# Editing an antibody against a Cardinium transposase family protein

The target is a transposase family protein from the Cardinium endosymbiont of Tipula unca: MALTYKKLSKYPHSLRRLVGIELSQLNAILTSLTPIWSKHLRNSYDRPGRYYKHDLGSMVSLLLIYYRSYTTQEFVGYLFDLDKSNVCRIIKKLEPLLASRF

The starting antibody Fv, numbered sequentially along each chain, is: VH: EVKLEESGGGLVQPGGSLKLSCAASGFTFRGFGESWVRQTPDKRLELVAATFLEGAITYYPDSVKGRFTISRDRAKNTLYLQMSSLKSEDTAMYYCTRDTMESFLFMGYWGQGTLVTVSA VL: DIVMTQSQKFMSTSVGDRVTVTCKASQNVNNFLAWYQQKPGQSPKGLIYSATNRASGVPDRFIGSGSGTDFTLTISNVQSGDLAEYFCQQYYRSPLTFGAGTKLELK

Backbone model:
């Protein structure tokens, strides 16, 4: 079964160990990113047909797990049921959005 | 043992330049953030440069923007601060910091600092 | 910018006492709040993260509390080694900003 934000949020203790922040902190980040992400999706018209398999919470969780652990993009892809190329794409897309929040 | 060591501080005239280094060792590392924090003579702390998410994000306050540049050499595990157009207001103890496995962006590791004095 | 206010610059105490240092944020920082301790002649040291969690190696007598805008650091059974300056810092939003510090001194 693939990791998701929904599954991680059921276990706040494990989420903190994997993601490196408290569930409440992750939720605060997601709240601040949601309007930025929505605007970004509207402005991505130069890539017709592209969609994201996972919700924003799951993608941010993936990014934070990747940077917190000494693991490969392939391994986090296995955890989230994504191939390496999609993991790379998610990381590249989310890094500047997360940067704009900080 | 986790250790951060700053170097490169010294006395410099206004308008001058310095490059600070922070050598890191003992890290089994995937921290998200590295930064430079200065402490002025009045003991106030100010973040003057930060980088995180493997360099995807850099931040500078307006007080140093355009004059200071943070960079790193991954092979040497060393963080740098290039300072130019220095002003007397830049006189401070400069610390490098890194976040910890405990929390994202928590400055859990601090070096011992390197003193920069900008004076005519 | 989020302004972090520590209203007391100095606090006097005695060994064995209980002391409370306060910190107020100008806007909601959730629990993205850290406390740092700086002993004379030393660099700052991370004390509390996420408003309430002690960093590794920090004694149980250091208790962080609060969320949103109002935060406290309580030191019970003050030891001579606790005589230091304490800084709060928000890491909710850039620029990451520090309080001006509260210096804990012996009576």
């Amino acid at each position: 079964m693939a990791l998701t934000y929904k599954k991680l949020s059921k276990y706040p203790h494990s989420l903190r160990r994997l993601v490196g922040i408290e569930l409440s902190q992750l939720n605060a980040i997601l709240t601040s990113l949601t309007p930025i992400w929505s605007k970004h999706l509207r402005n991505s018209y130069d890539r017709p047909g592209r969609y994201y398999k996972h919700d924003l919470g799951s993608m941010v969780s993936l990014l934070l797990i990747y940077y917190r652990s000494y693991t490969t993009q392939e391994f986090v892809g296995y955890l989230f049921d994504l191939d390496k190329s999609n993991v790379c794409r998610i990381i590249k897309k989310l890094e500047p959005l997360l940067a704009s929040r900080f | 043992e986790v250790k951060l060591e700053e170097s490169g501080g010294g006395l410099v005239q206004p308008g001058g330049s310095l490059k600070l280094s922070c050598a890191a060792s003992g890290f089994t590392f995937r921290g998200f953030g590295e930064s430079w924090v200065r402490q002025t003579p009045d003991k106030r702390l100010e973040l003057v440069a930060a980088t995180f998410l493997e360099g995807a994000i850099t931040y500078y306050p307006d007080s140093v923007k355009g004059r200071f540049t943070i960079s790193r050499d991954r092979a040497k595990n060393t963080l740098y601060l290039q300072m130019s157009s220095l002003k007397s207001e830049d006189t401070a103890m400069y610390y490098c910091t890194r976040d910890t496995m405990e929390s994202f962006l928590f400055m859990g590791y601090w070096g011992q600092g390197t003193l920069v004095t900008v004076s005519a | 910018d989020i302004v972090m206010t520590q209203s007391q610059k100095f606090m006097s105490t005695s060994v064995g006492d209980r002391v409370t240092v306060t910190c107020k944020a100008s806007q909601n920082v959730n629990n993205f709040l850290a406390w740092y301790q700086q002993k004379p002649g030393q660099s700052p040291k991370g004390l509390i993260y996420s408003a309430t969690n002690r960093a590794s190696g920090v004694p149980d007598r250091f208790i962080g509390s609060g969320s949103g805008t109002d935060f406290t650091l309580t030191i019970s059974n003050v030891q001579s080694g606790d005589l230091a300056e304490y800084f709060c810092q928000q890491y909710y939003r850039s620029p990451l900003t520090f309080g001006a510090g509260t210096k804990l001194e012996l009576k």

All structures and binding changes described here are computed predictions, not laboratory observations.

## Heavy-chain A56->S and light-chain R93->N

In the starting design, our first reference, heavy-chain A56 rests on target E95, and light-chain R93 sits near the similarly charged target R101. What do neutral polar residues do here?

Computed binding stays about level, and the reference is kept. The serine hydrogen-bonds to target E95 and the asparagine only grazes target R101, so a new bond and less apparent repulsion need not bring a gain.

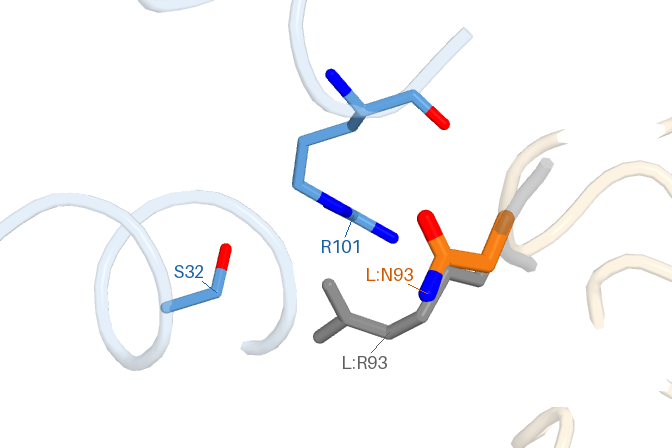
Light-chain R93->N near target S32 and R101, with the old side chain gray, the new one orange and target residues blue. The close-ups each come from a single predicted structure, whose polar contacts are dashed; the text follows the consensus of the predictions, so the two can differ.

## Light-chain F32->Y and Y91->L

Light-chain F32 lies against target Q25 and I29, while light-chain Y91 brushes target Q25 and F102. What if the first gains a hydroxyl and the second becomes leucine?

Computed binding goes down sharply, and no reliable pose emerges to show which edit is responsible.

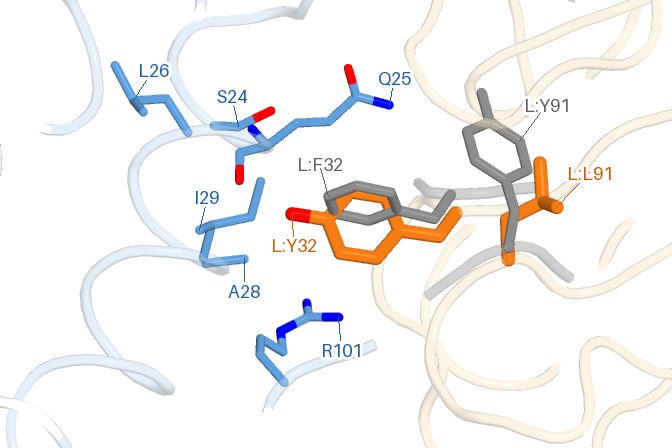
Light-chain F32->Y and Y91->L, overlaid on the earlier pose near target Q25 and I29.

## Heavy-chain A56->F and light-chain N31->L

Heavy-chain A56 touches target E95, and light-chain N31 hydrogen-bonds to target Q25. How do phenylalanine and leucine fare in their places?

This variant is predicted to bind far worse. Its placement is uncertain, but both edits plausibly put greasy groups against polar partners.

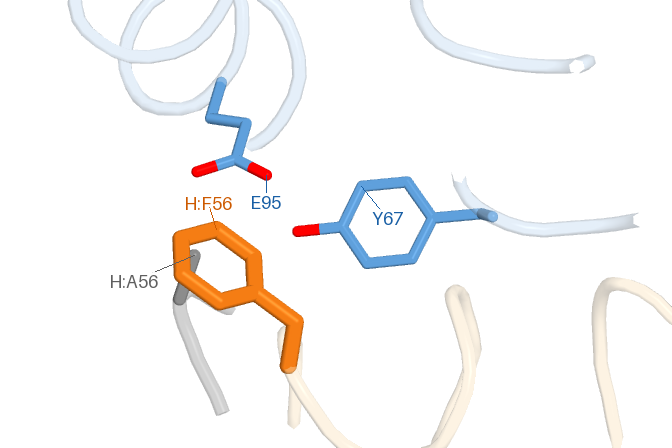
Heavy-chain A56->F beside target Y67 and E95.

## Heavy-chain R30->K and T100->I

Heavy-chain R30 contacts target Y67, S69 and Y70, bonding to the S69 backbone, while heavy-chain T100 has no steady partner. What follows from lysine at 30 and isoleucine at 100?

Computed binding goes far down, with no dependable pose. Lysine keeps the charge but may miss arginine's broad hydrogen-bonding tip, though the isoleucine could also be responsible.

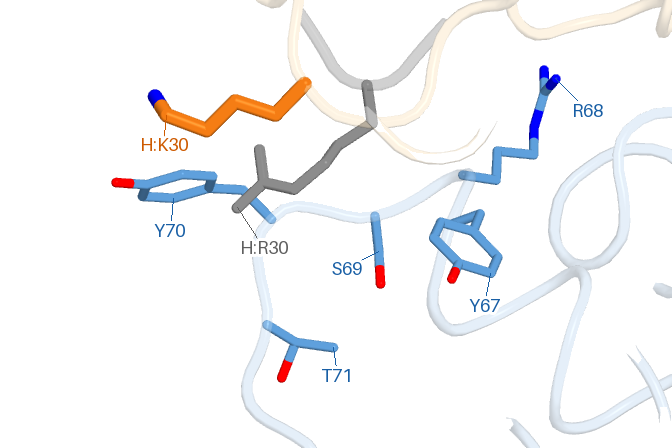
Heavy-chain R30->K, overlaid on the earlier pose near target Y67, S69 and Y70.

## Heavy-chain I57->Y and light-chain Y92->N

Heavy-chain I57 leans on target A99, and light-chain Y92 on target R101. What happens when one position gains a ring and the other gives one up?

The variant is predicted to bind better and becomes the reference. The new tyrosine keeps the contact with target A99, while the asparagine hydrogen-bonds to target R101 through both backbone and side chain. Light-chain R93 also gains a bond to target S32. These polar links may explain the gain, although neither edit is tested alone.

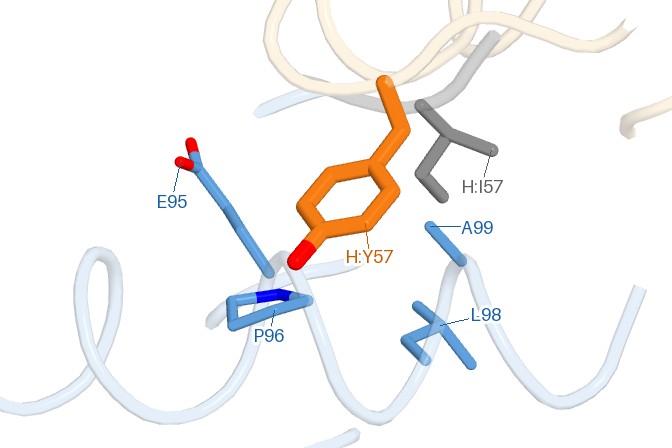
Heavy-chain I57->Y beside target E95, P96 and A99.

## Heavy-chain F32->L and A56->K

In this reference, heavy-chain F32 touches target L64, and heavy-chain A56 still meets target E95. What do leucine and lysine bring?

Computed binding goes up, and both edits join the reference. The leucine fits against target L64 and Y67, and the lysine forms a salt bridge with target E95. Charge pairing, which neither serine nor phenylalanine offers at 56, is a likely contributor, but the leucine may share the credit.

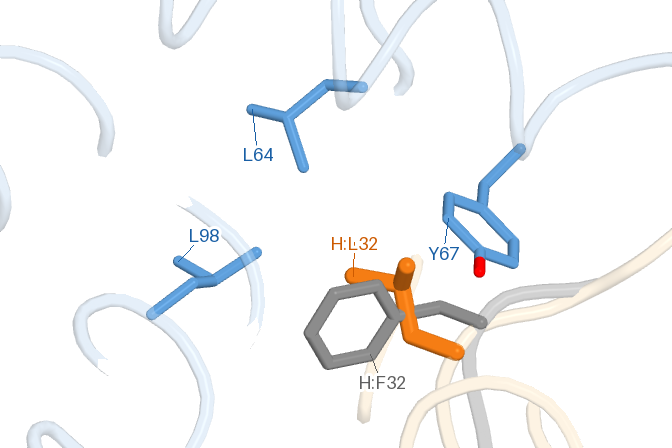
Heavy-chain F32->L among target L64, Y67 and L98.

## Heavy-chain R30->Q and light-chain S50->L

Heavy-chain R30 now bonds to the target backbone at Y66, Y67, S69 and T71, and light-chain S50 bonds to target Q25. How does the complex respond to glutamine and leucine?

Much worse binding is predicted, without a trustworthy pose. Glutamine may be too short to span arginine's network, and leucine has no hydroxyl to offer target Q25.

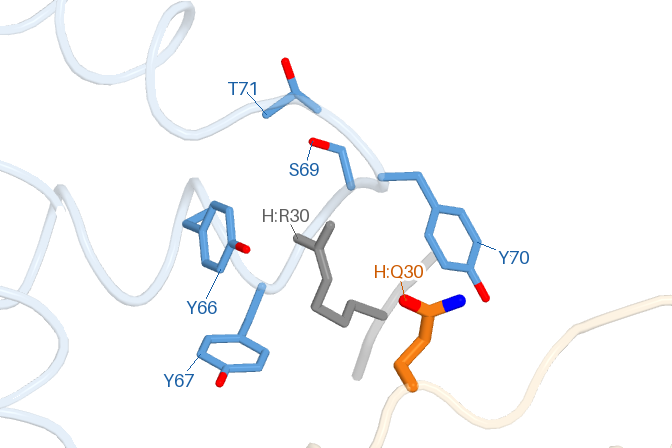
Heavy-chain R30->Q, overlaid on the earlier pose near target Y66, S69 and T71.

## Heavy-chain R30->L and F104->L

Heavy-chain R30 holds that same backbone stretch, while heavy-chain F104 nestles against target G20, L64, Y67 and R68. What if both become leucine?

Computed binding goes down steeply. Heavy-chain L30 touches only target Y70, and its neighbours lose backbone bonds to the target. Heavy-chain L104 retains a backbone bond to target G20 and meets target I21. The dismantled network around position 30 seems the likelier cause.

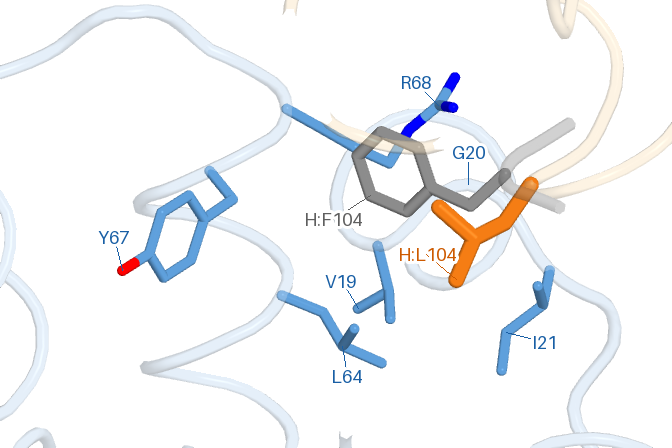
Heavy-chain F104->L near target G20, I21 and Y67.

## Heavy-chain F104->R and light-chain R93->K

The ring of heavy-chain F104 lies by target L64, Y67 and R68, and light-chain R93 lies against target R101. What comes of arginine and lysine here?

The pair is predicted to bind worse. The arginine bonds to the target Y67 backbone, but heavy-chain R30 and G31 lose their own backbone bonds there, and the lysine hardly reaches target R101. A charge may sit poorly in the partly hydrophobic site around position 104.

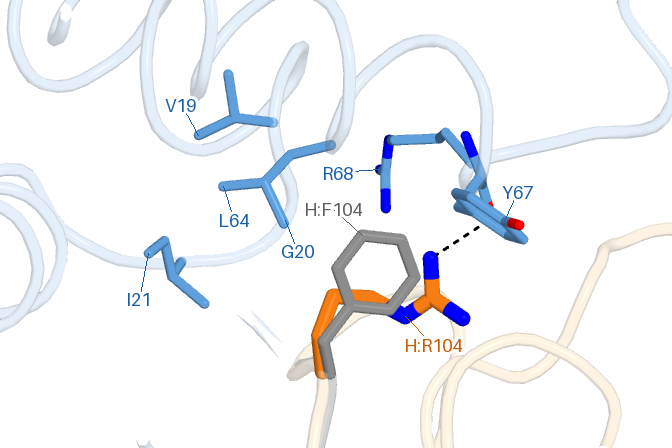
Heavy-chain F104->R near target G20, Y67 and R68.

## Heavy-chain Y57->D and light-chain R93->P

Heavy-chain Y57 covers target E95, P96 and A99, and light-chain R93 adjoins target R101. Where do aspartate and proline take us?

Computed binding goes down a long way. The aspartate keeps only target A99. The proline meets target I29 and F102, but neighbouring light-chain N92 and S94 lose hydrogen bonds. An acid near target E95 and a stiffened loop could both be costly.

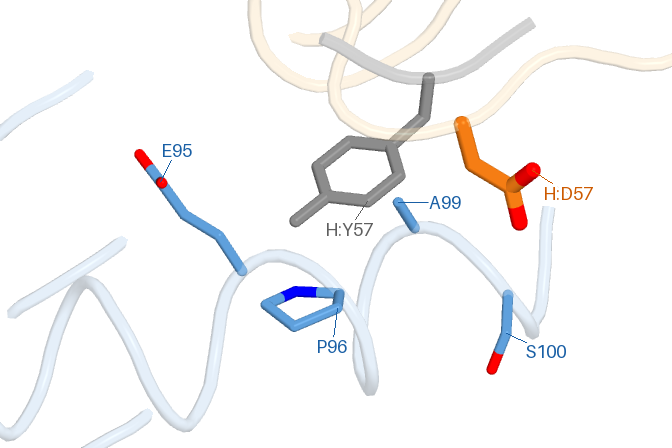
Heavy-chain Y57->D beside target E95, P96 and A99.

## Heavy-chain K56->S and F104->L

Heavy-chain K56 pairs with target E95, and heavy-chain F104 contacts target G20, L64, Y67 and R68. What is the effect of shrinking both?

The prediction is worse binding. Serine replaces the salt bridge with a hydrogen bond, while leucine shifts its packing to target I21. Losing the charge pair may matter, but the effects are not separated.

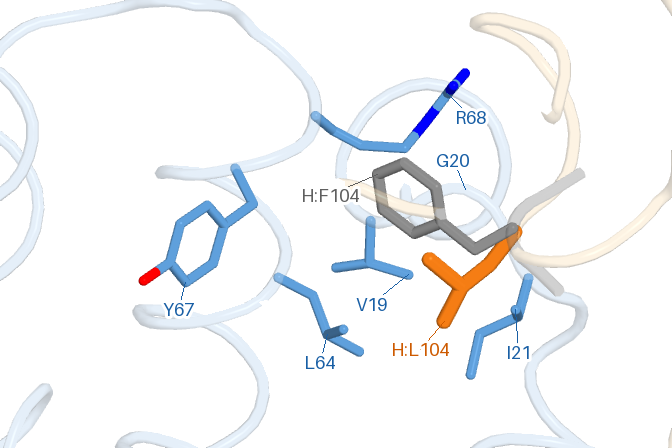
Heavy-chain F104->L with target G20, I21 and L64.

## Heavy-chain L32->Y and E54->T

Heavy-chain L32 sits against target L64 and Y67, and heavy-chain E54 also touches that tyrosine. How do tyrosine at 32 and threonine at 54 compare?

Computed binding goes down. The new tyrosine bonds to the target backbone at V19 and L64, and threonine keeps the target Y67 contact. However, heavy-chain R30, M101 and F104 all give up contacts, suggesting that the larger ring displaces its neighbours.

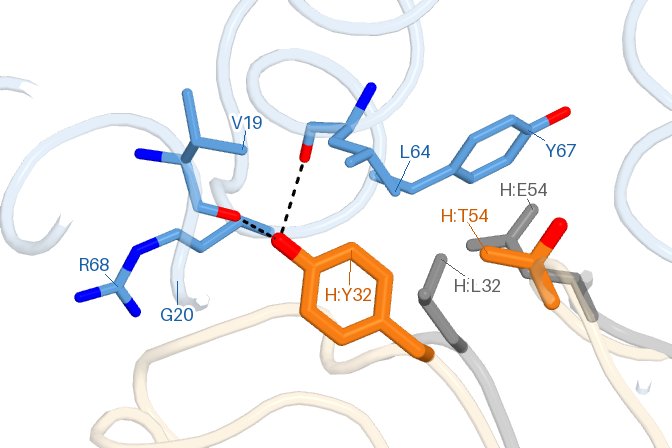
Heavy-chain L32->Y and E54->T near target V19, L64 and Y67.

## Heavy-chain E102->S and light-chain R93->N

Heavy-chain E102 only skims target G20, and light-chain R93 rests on target R101. What does removing both charges do?

The variant is predicted to bind far worse. Both new residues make only glancing contact, while heavy-chain F29 and R30 lose backbone bonds to the target. Contacts at the edited sites do not explain so large a drop.

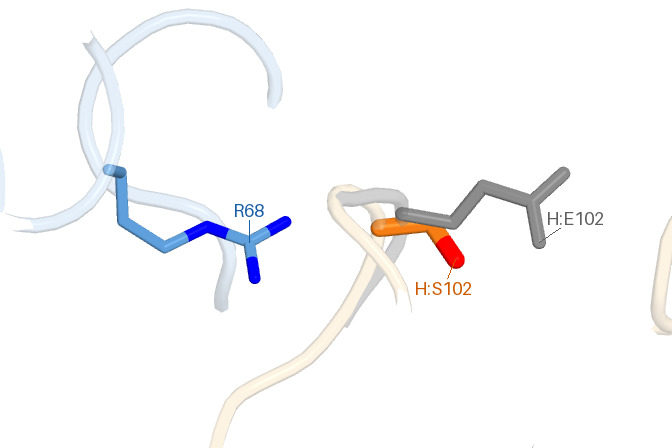
Heavy-chain E102->S near target R68.

## Heavy-chain R30->I and G31->L

Heavy-chain R30 and G31 both bond to the target Y67 backbone, with the arginine reaching as far as target T71. What if both turn hydrophobic?

Down goes computed binding, by a wide margin. The isoleucine scarcely meets target Y67 and R68, and the leucine finds no lasting contact. Lost hydrogen bonds are the probable reason, perhaps along with the loss of glycine's flexibility.

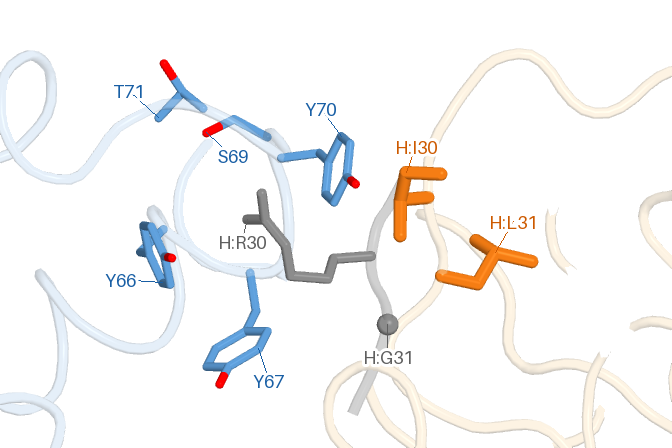
Heavy-chain R30->I and G31->L beside target Y66, Y67 and Y70.

## Light-chain S50->D and R93->E

Light-chain S50 bonds to target Q25, and light-chain R93 faces the positive target R101. How are two acids received?

They are predicted to make binding much worse. Glutamate might seem a natural partner for target R101, but no credible pose shows whether they pair or which acid carries the cost.

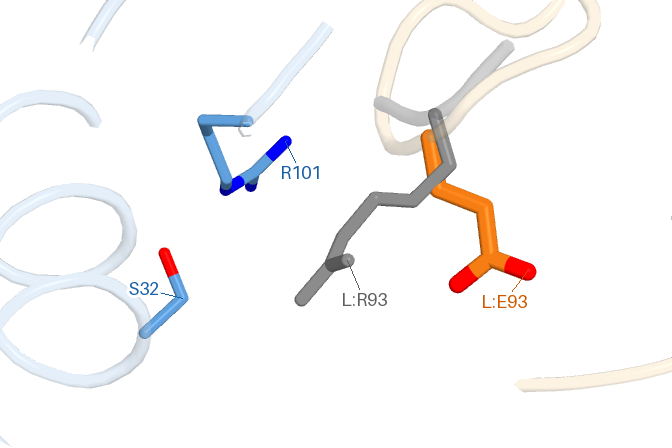
Light-chain R93->E, overlaid on the earlier pose near target S32 and R101.

## Heavy-chain F29->W and F104->L

Heavy-chain F29 bonds through its backbone to target Y70, and heavy-chain F104 meets target G20, L64, Y67 and R68. What if the first grows while the second shrinks?

Computed binding goes up, making this variant the reference. The tryptophan lies against target R68 and S69, and the leucine touches target G20 and R68, keeping the G20 backbone bond. Since F104->L also appears in two variants predicted to bind worse, its companion edit seems to matter, and the tryptophan's added packing may tip the balance.

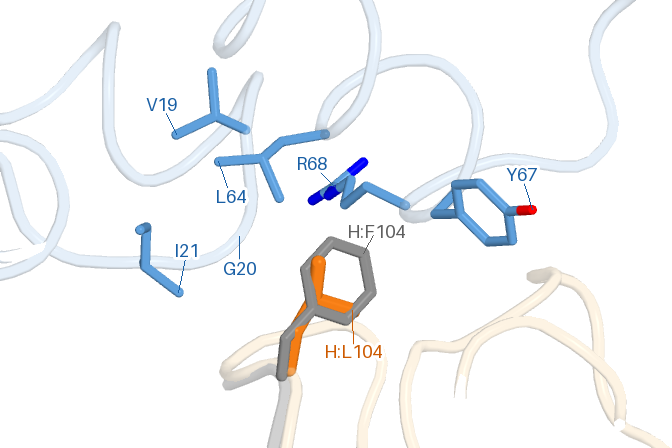
Heavy-chain F104->L beside target G20 and R68.

## Heavy-chain L53->W and Y57->K

Heavy-chain L53 contacts target Y67 and E95, and heavy-chain Y57 spans target E95, P96 and A99. What do tryptophan and lysine change?

Far worse binding is predicted. The tryptophan spreads across target L64, Y67, L98, A99 and F102, and the lysine bonds to the target F102 backbone. Yet heavy-chain W29 and R30 lose contacts, so the added bulk may pry their loop away.

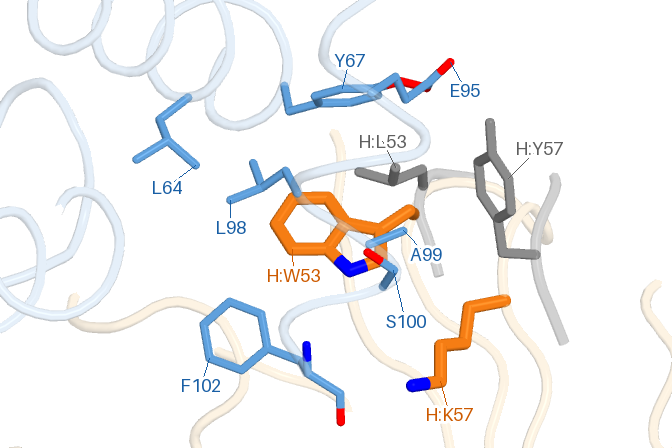
Heavy-chain L53->W and Y57->K near target Y67, L98, A99 and F102.

## Heavy-chain R30->Y and light-chain Y49->W

Heavy-chain R30 hydrogen-bonds to target Y66, Y67 and T71, and light-chain Y49 to target R16. How do tyrosine and tryptophan serve here?

Computed binding goes down heavily. The new rings simply rest on target Y70 and R16, respectively, which probably cannot repay the lost hydrogen bonds.

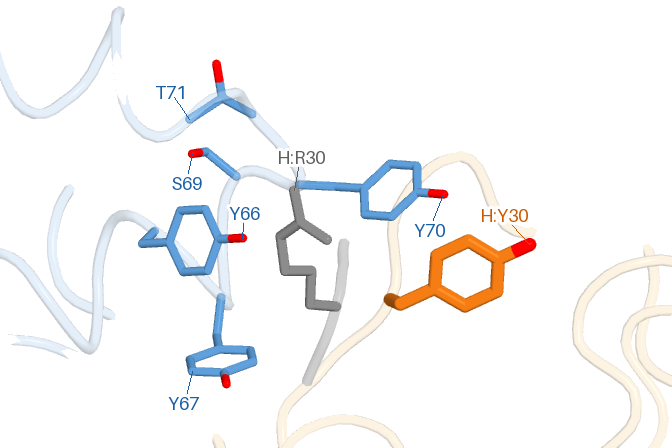
Heavy-chain R30->Y beside target Y66, Y70 and T71.

## The accumulated edits and what the target wants

The best design carries heavy-chain F29->W, F32->L, A56->K, I57->Y and F104->L, plus light-chain Y92->N. It is predicted to bind far better than the start, with a confidently modelled interface.

Its sequence is: VH: EVKLEESGGGLVQPGGSLKLSCAASGFTWRGLGESWVRQTPDKRLELVAATFLEGKYTYYPDSVKGRFTISRDRAKNTLYLQMSSLKSEDTAMYYCTRDTMESLLFMGYWGQGTLVTVSA VL: DIVMTQSQKFMSTSVGDRVTVTCKASQNVNNFLAWYQQKPGQSPKGLIYSATNRASGVPDRFIGSGSGTDFTLTISNVQSGDLAEYFCQQYNRSPLTFGAGTKLELK

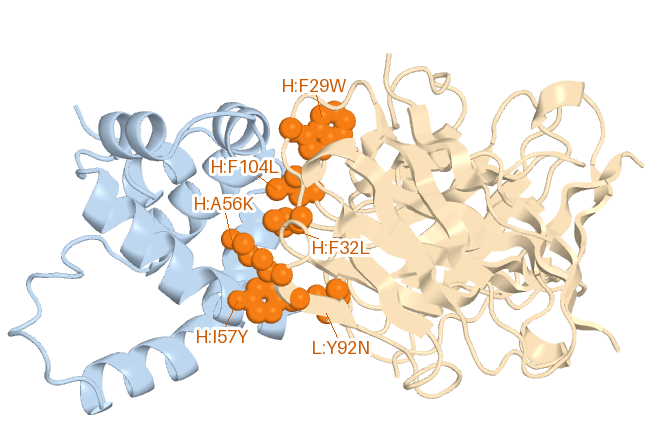
The final complex, with the target pale blue, the binder pale orange and side chains that differ from the start as orange spheres.

So what does this target want? The predictions favor arginine at heavy-chain 30, followed by glycine, hydrogen-bonding along the target backbone from Y66 to T71. Every variant replacing that arginine is predicted to bind far worse, although each carries a second edit. Around it, the favored heavy chain has tryptophan at 29 and leucines at 32, 53 and 104, packing around target Y67 and R68. Along the target helix from E95 to A99, it offers a positive charge at 56 and an aromatic ring at 57.

On the light chain, the predictions favor hydrogen-bonding partners: N31 and S50 for target Q25, Y49 for target R16, N92 for target R101 and S94 for target F102. Light-chain F32 supplies packing against target Q25 and I29.

Because edits come in pairs, the cautions are inferences. The predictions disfavor swapping those polar partners for greasy ones, placing acids at heavy-chain 57 or at light-chain 50 and 93 together, and adding bulk that wins local contacts while loosening the network around heavy-chain R30.